# Mutating a minibinder against an Actinomadura DUF317 protein

The starting design was a 70-residue minibinder that rested a helix and a strand against its target, a DUF317 domain-containing protein from Actinomadura.

Target sequence, possibly a single domain of the protein: MEIPPSPPVAPSPLDAWRARRHLGRLARRLRRRGWTAQARFTASPPLLRVFDARVPRIGDSIAANREEAGWWFMSSTGERLAPCADPDWAVSKISVQLAPFISCALERQGPL

Starting design: EIPIPLTVEEAKEILAEVFKDNPKLAEKFQEKIEKYRDRILIYLVGDELVIVPKDAPNLAQGFYIGLKPQ

Computed backbone of the complex, before any changes:
């Protein structure tokens, strides 16, 4: 509570390698949709930072976690986004999550 | 940089002040924080507000809001 959180336990080297592969595929698809996706694969666990280059101060970090039912992309709220087998669905979820903030940030506040 | 833990109320006040000239954006951040109040922790880390999950907090894996204008 009063102390900073500890980093999570590092994944095995094999799981880290698998996570990096899943995040790499997601990154490519995000970039095709116009997002900036920056790999943080030396982080433990590996992460993908996602933001719109026009508003770099707002962003999310995506992880790929091994679960009982397979590999899943996870958001910063701890919610599952999509199975890693379906990265296009993850792109849709990330876009829905970020777009409202990006839209408001790019919208000039009108004089009233 | 030493993370400073914030309550939901403190984070909302900071967001309202930082984004006072874009109140729609401030409101959307406040709505996200309120929606996830019971599942997140909030930290001030340097010039960023960072939102992380309670059950696996990792400041590198946060939703980031830069508090200084671009």
């Amino acid at each position: 509570m009063e102390i900073p959180p500890s980093p999570p336990v590092a994944p095995s080297p094999l799981d880290a390698w698998r996570a990096r592969r899943h995040l790499g595929r997601l990154a490519r698809r995000l970039r095709r949709r116009g997002w900036t996706a920056q790999a943080r694969f030396t982080a433990s666990p590996p992460l993908l930072r996602v933001f719109d280059a026009r508003v770099p101060r707002i962003g999310d970090s995506i992880a790929a976690n091994r679960e009982e039912a397979g590999w899943w992309f996870m958001s910063s709220t701890g919610e599952r986004l999509a199975p890693c087998a379906d990265p296009d669905w993850a792109v849709s979820k990330i876009s829905v999550q970020l777009a409202p903030f990006i839209s408001c940030a790019l919208e000039r506040q009108g004089p009233l | 940089e030493i993370p400073i833990p914030l309550t939901v109320e403190e984070a909302k006040e900071i967001l309202a002040e930082v984004f006072k000239d874009n109140p729609k954006l401030a409101e959307k951040f406040q709505e996200k924080i309120e929606k996830y109040r019971d599942r997140i922790l909030i930290y001030l880390v340097g010039d960023e507000l960072v939102i992380v999950p309670k059950d696996a907090p990792n400041l590198a894996q946060g939703f980031y809001i830069g508090l200084k204008p671009q």

The binder's third strand paired with the target's backbone at Arg57 and Gly59. Binder Phe63 on that strand, with Leu25 and Phe29 on the second helix, covered a hydrophobic patch around target Ile58 and Phe101, while binder Tyr36 and Arg39 reached target Glu79.

All structures and effects on binding were computed by a predictive model, not measured. Each mutant was compared with the parent sequence, the best design up to that point.

## Glu17→Arg/Phe29→Leu/Leu49→Ile

Binder Phe29 lay against target Ile58 and Phe101, whereas Glu17 in the first helix and Leu49 in the second strand had no lasting target contact. The triple mutant came out ahead in the prediction and became the parent sequence. Leu29 kept both hydrophobic partners, and Arg17 and Ile49 acquired none. The contacts did not explain the gain, and no single mutation could be credited.

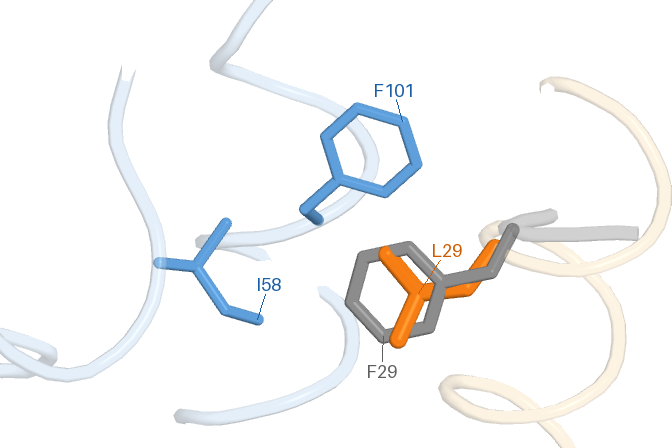
Phe29→Leu beside target Ile58 and Phe101, with the old side chain gray, the new one orange and target residues blue. The close-ups each come from a single predicted structure, whose polar contacts are dashed; the text goes by what most predictions agree on, which may be fewer bonds.

## Lys24→Ala/Tyr64→Glu/Pro69→Glu

Tyr64, on the binder's third strand, contacted target Arg49 and Arg57 through Gly59, and hydrogen-bonded to the Pro56 backbone. Binder Lys24 grazed target Cys104 and Glu107, as Pro69 did Arg57. The prediction placed this mutant level with the parent sequence, which was retained. Glu64 kept the backbone pairing with target Gly59 and formed a salt bridge to Arg49, while Ala24 settled against Cys104 and Glu69 remained marginal. The new contacts may have offset the loss of the ring.

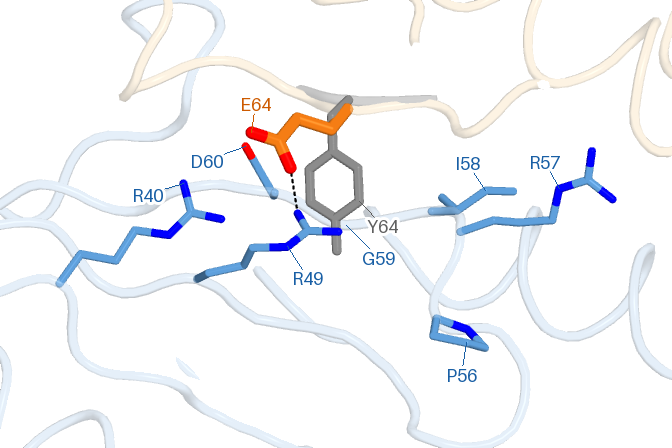
Tyr64→Glu with target Arg49 and the stretch from Pro56 to Asp60.

## Val52→Ala

Val52, in the binder's second strand, only brushed target Ser76. Shortening it made no appreciable predicted difference, and the mutation was dropped. Alanine brushed the same residue, suggesting that valine's extra methyl groups added little to the interface.

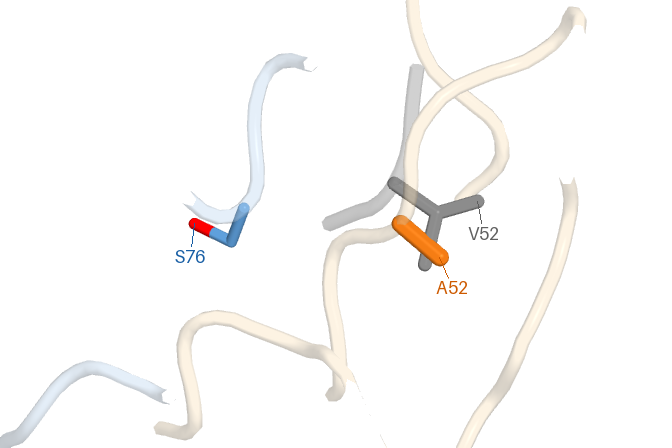
Val52→Ala near target Ser76.

## Ile51→Asn

The neighboring binder residue, Ile51, also made only glancing contact with target Ser76. The asparagine mutant came out far behind in the prediction and was discarded. It could not be placed reliably on the target. So faint a contact could hardly account for this; more likely, the polar amide disturbed hydrophobic packing that held the binder in shape.

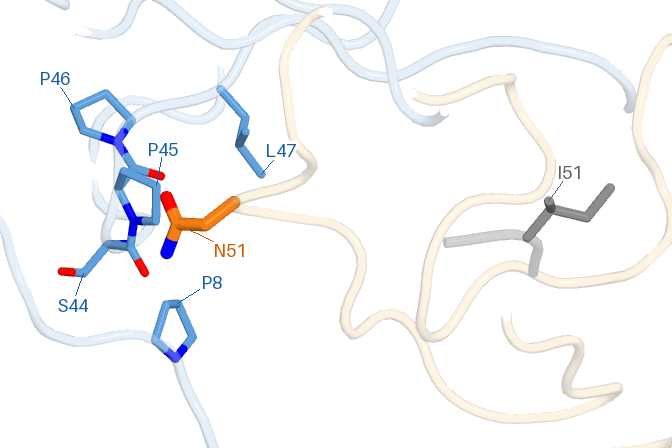
Ile51→Asn laid onto the parent sequence's pose, with target Pro8 and Ser44 through Leu47.

## Asp21→Glu

Asp21, in the loop between the binder's helices, hydrogen-bonded through its backbone to target Arg108. With glutamate there, the mutant finished about even in the prediction and was not kept. The longer side chain added a salt bridge to Arg108, but exposed ion pairs often yield little because water competes for both charges.

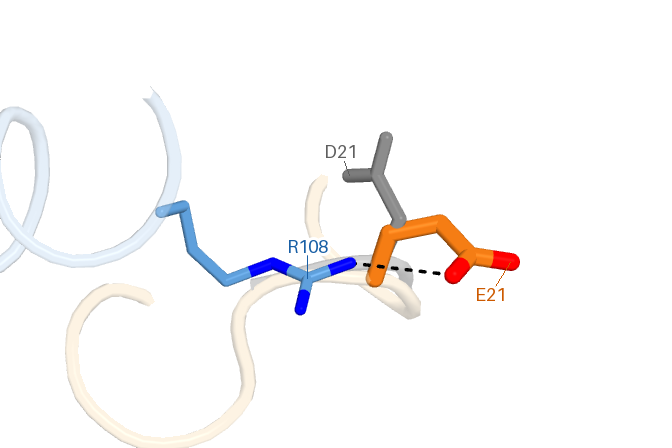
Asp21→Glu beside target Arg108.

## Lys68→Asp

In the binder's tail, the backbone of Lys68 hydrogen-bonded to target Arg57. Reversing the charge left the prediction essentially unchanged, so the parent sequence stood. Asp68 merely skimmed Arg57, and some packing elsewhere lapsed, including that of binder Gln70 on target Pro56. Placing an acid near the arginine had not been enough to create a salt bridge.

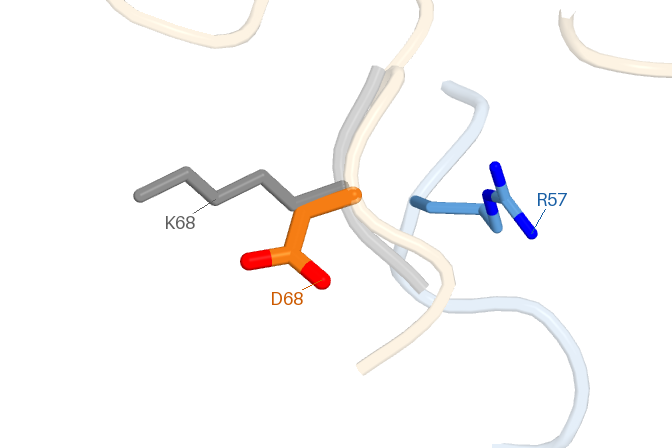
Lys68→Asp beside target Arg57.

## Pro57→Gln

Binder Pro57, in the loop before the third strand, rested on target Pro5. This mutant came out ahead in the prediction and was carried forward. Gln57 hydrogen-bonded to the backbone of target Val9 and lay against Pro45. Binder Ala60 regained a backbone hydrogen bond to target Ser61 that the first mutant had lost, although Leu29 slipped off target Ile58. A longer, polar side chain on a less constrained backbone probably helped the loop fit.

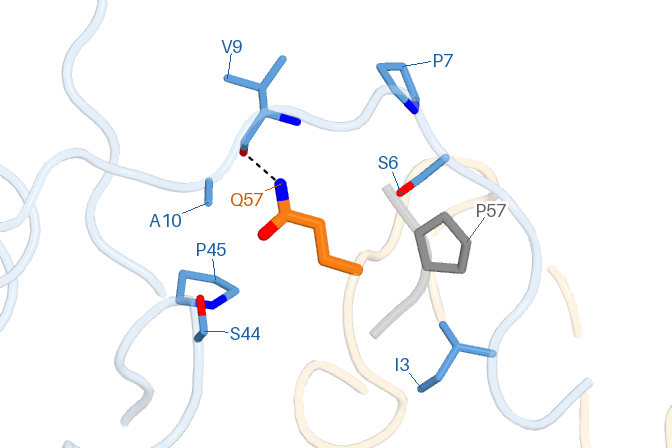
Pro57→Gln, with the old binder laid onto the new pose, near target Val9, Ser44 and Pro45.

## Ala56→Gly

Ala56, in the same binder loop, had no persistent contact with the target. Removing its methyl group put the mutant behind in the prediction, and alanine stayed. Gly56 had no partner either, and contacts actually appeared elsewhere, so the interface offered no explanation. Glycine may have made the loop too flexible.

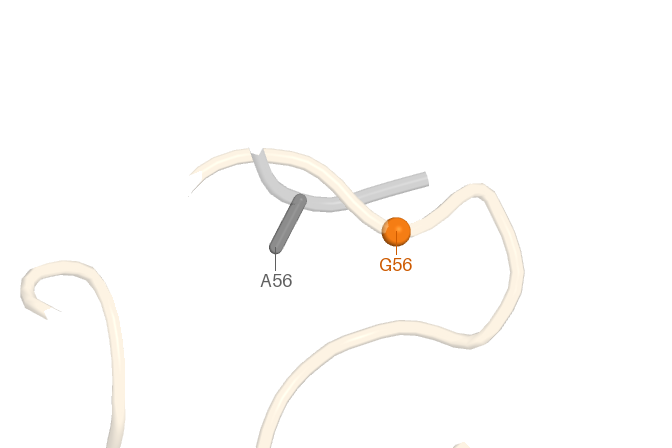
Ala56→Gly, with no target residue close enough to draw.

## Lys68→Leu

Binder Lys68 still held target Arg57 through its backbone. A leucine here came out neither ahead nor behind in the prediction and was set aside. It made the same hydrogen bond. Together with the aspartate result, this suggested that the side chain at this position mattered little.

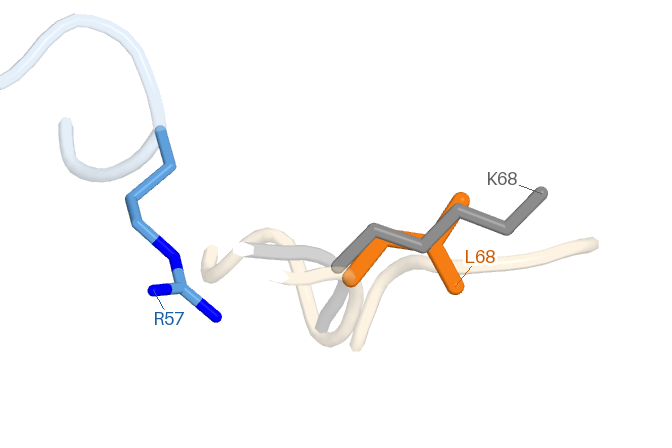
Lys68→Leu next to target Arg57.

## Lys54→His/Tyr64→Leu/Gln70→Ser

Binder Tyr64 spanned target Arg49 and Pro56 through Gly59, the terminal Gln70 leaned on target Pro56 and Arg57, and loop residue Lys54 had no stable partner. The prediction was roughly a tie, leaving the parent sequence in place. Leu64 retained Arg49 and the backbone pairing with Gly59, Ser70 made only light contact, and His54 found no partner. As with Glu64, the strand's backbone seemed to count for more than the aromatic ring.

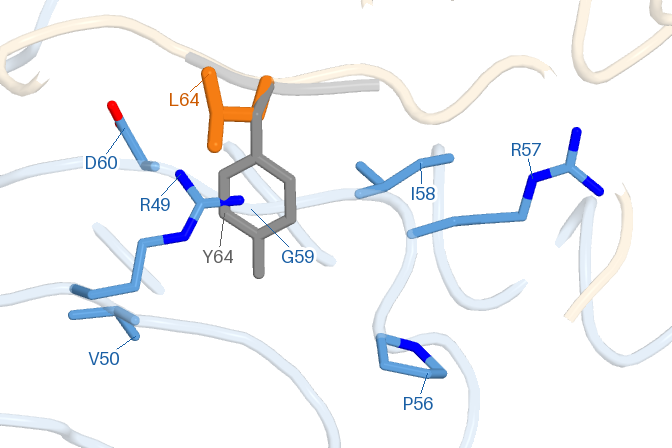
Tyr64→Leu with target Arg49, Val50 and Pro56 through Asp60.

## Lys24→Glu

In the current parent sequence, Lys24 on the binder's second helix formed a salt bridge with target Glu107. The charge reversal drew level in the prediction and was not adopted. Glu24 sat near the like charge of Glu107 but touched target Cys104, and binder Lys28 gained packing on target Pro100 and Cys104. Either the salt bridge was worth little or the added packing compensated.

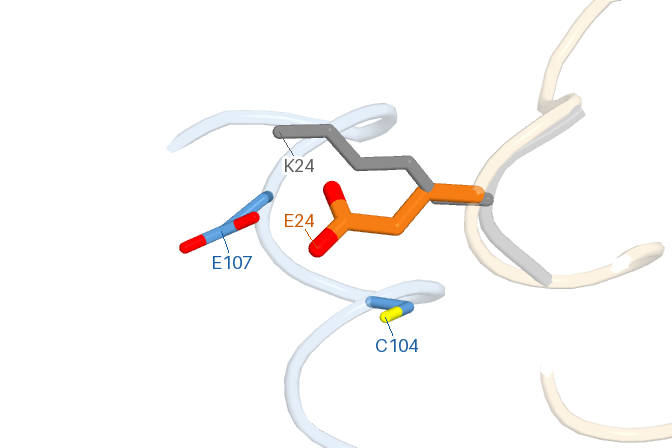
Lys24→Glu near target Cys104 and Glu107.

## Lys32→Ala/Arg39→Thr/Leu67→Ile

Lys32 on the binder's second helix lay against target Phe101, loop residue Arg39 paired with target Glu79, and Leu67 grazed target Arg57. Together the mutations fell behind in the prediction and were rejected. Ala32 still reached Phe101 and Ile67 still grazed Arg57, but Thr39 lost the salt bridge, and binder Gln57 left target Pro45. Several small losses may have added up, although their shares could not be separated.

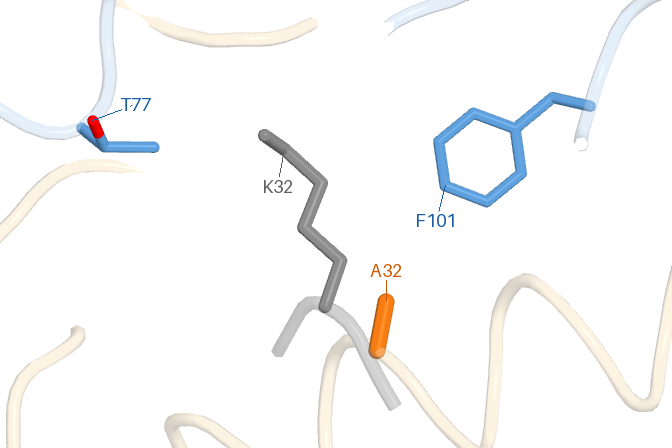
Lys32→Ala with target Thr77 and Phe101.

## Ile65→Glu

Ile65 sat in the binder's third strand, scarcely in contact with target Arg57. In the prediction, the glutamate mutant trailed the parent sequence by a wide margin, and it went no further. No dependable binding arrangement emerged. As at position 51, a hydrophobic side chain probably supported the binder's structure, and a charge here may have unsettled the strand that paired with the target.

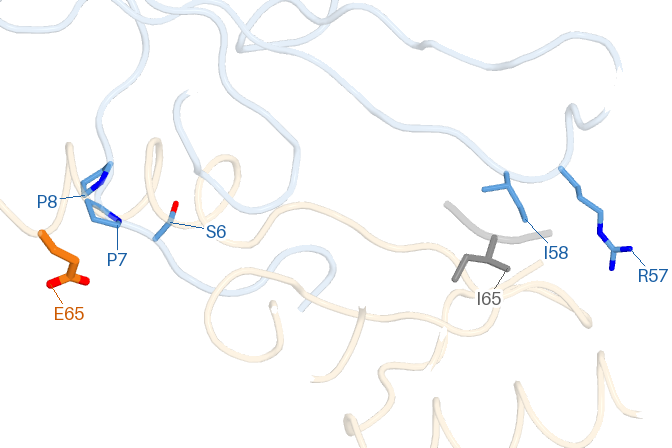
Ile65→Glu laid onto the parent sequence's pose, with target Ser6 through Pro8, Arg57 and Ile58.

## Arg39→Lys

Binder Arg39, the salt-bridge partner of target Glu79, was next mutated alone. Predicted binding stayed about the same, and arginine was retained. Lys39 made no sustained target contact, so the bridge appeared dispensable. Its loss alone was therefore unlikely to explain the setback of the mutant containing Thr39.

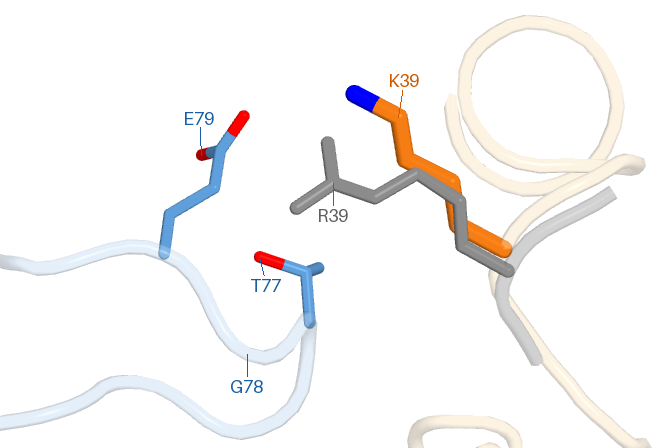
Arg39→Lys near target Thr77, Gly78 and Glu79.

## Lys32→Phe

Binder Lys32, which lay on target Phe101, was exchanged for an aromatic residue. The mutant came out on a par with the parent sequence in the prediction and did not replace it. Phe32 touched target Thr77 as well as Phe101, but extra bulk at this edge of the hydrophobic patch apparently brought no advantage.

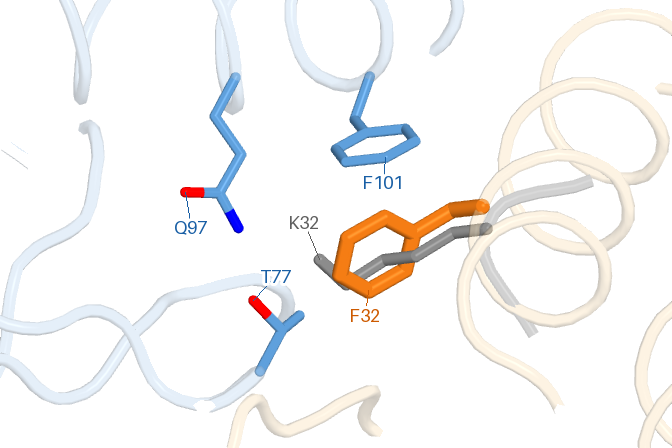
Lys32→Phe with target Thr77, Gln97 and Phe101.

## Gln57→Ser/Gln61→Leu/Gly66→Ser

In the binder's loop, Gln57 contacted target Val9 and Pro45, and Gln61 lay on target Pro45 and Leu47. Gly66, in the third strand, paired with the backbone of target Arg57. This combination came out behind in the prediction and was dropped. Ser57 lost the hydrogen bond to Val9, Leu61 kept Leu47 and bonded through its backbone to target Ser61 but left Pro45, and Ser66 preserved the strand pairing. A looser hold around target Pro45 was a plausible cause, though no mutation was tested alone.

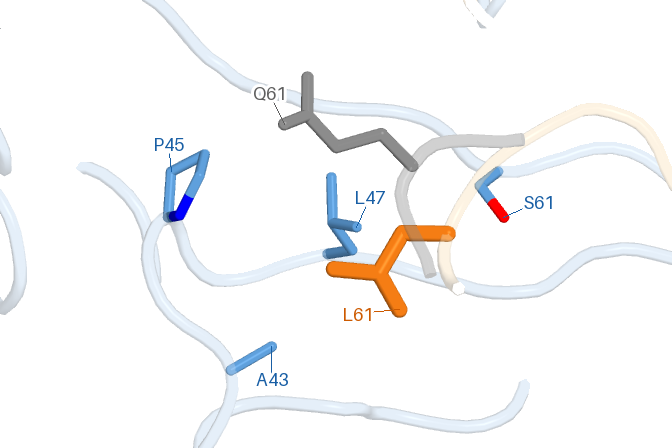
Gln61→Leu among target Ala43, Pro45, Leu47 and Ser61.

## Pro53→Ser

Pro53, in the binder's second strand, sat against target Ser76, Thr77 and Gly78. Serine moved the design ahead in the prediction, and the mutation was kept. Ser53 stayed against Thr77 and formed a backbone-to-backbone hydrogen bond with Ser76. Proline has no amide hydrogen to donate, so the gain may have come from freeing the backbone rather than from adding a hydroxyl.

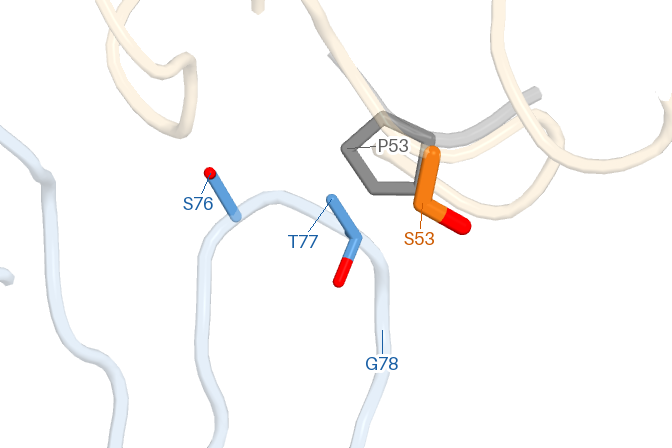
Pro53→Ser beside target Ser76, Thr77 and Gly78.

## The final design and what the target favors

The best design carried Glu17→Arg/Phe29→Leu/Leu49→Ile/Pro53→Ser/Pro57→Gln. It came out far ahead of the starting design in the prediction, with a confidently modelled interface.

Final design: EIPIPLTVEEAKEILARVFKDNPKLAEKLQEKIEKYRDRILIYLVGDEIVIVSKDAQNLAQGFYIGLKPQ

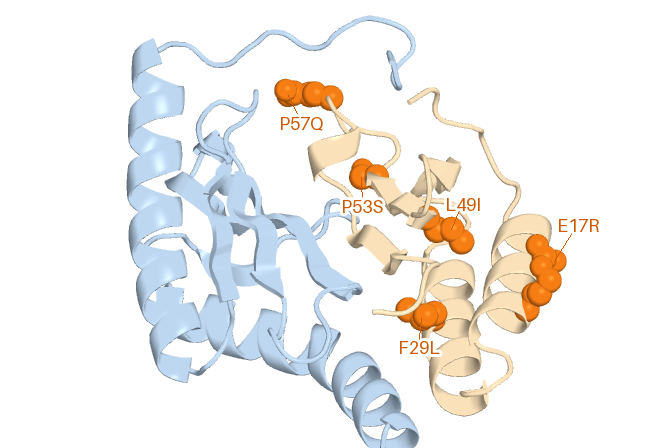
The final complex, with the target pale blue, the binder pale orange and side chains that differ from the start as orange spheres.

The predictions favored a binder that satisfied the target's exposed backbone: binder positions 64 and 66 paired with target Gly59 and Arg57, and Ser53 with target Ser76. Beside these bonds, binder Leu25, Leu29 and Phe63 supplied hydrophobic cover for the patch around target Phe101, and Tyr36 reached target Thr77 and Glu79. Positions 25, 36 and 63 were never mutated, so their roles were inferred from contacts alone. Glutamine was favored at binder position 57, where it finally rested on target Pro8 and Pro45 without the earlier bond to Val9.

The predictions also favored keeping binder Ile51 and Ile65 hydrophobic, despite their slight target contact, and avoiding glycine at 56 and proline at 53 and 57. Side chains at 24, 52, 64 and 68 tolerated the replacements tried, and making or breaking peripheral salt bridges had little predicted effect. Backbone pairing and a well-supported fold appeared to matter more to this target than matched surface charges.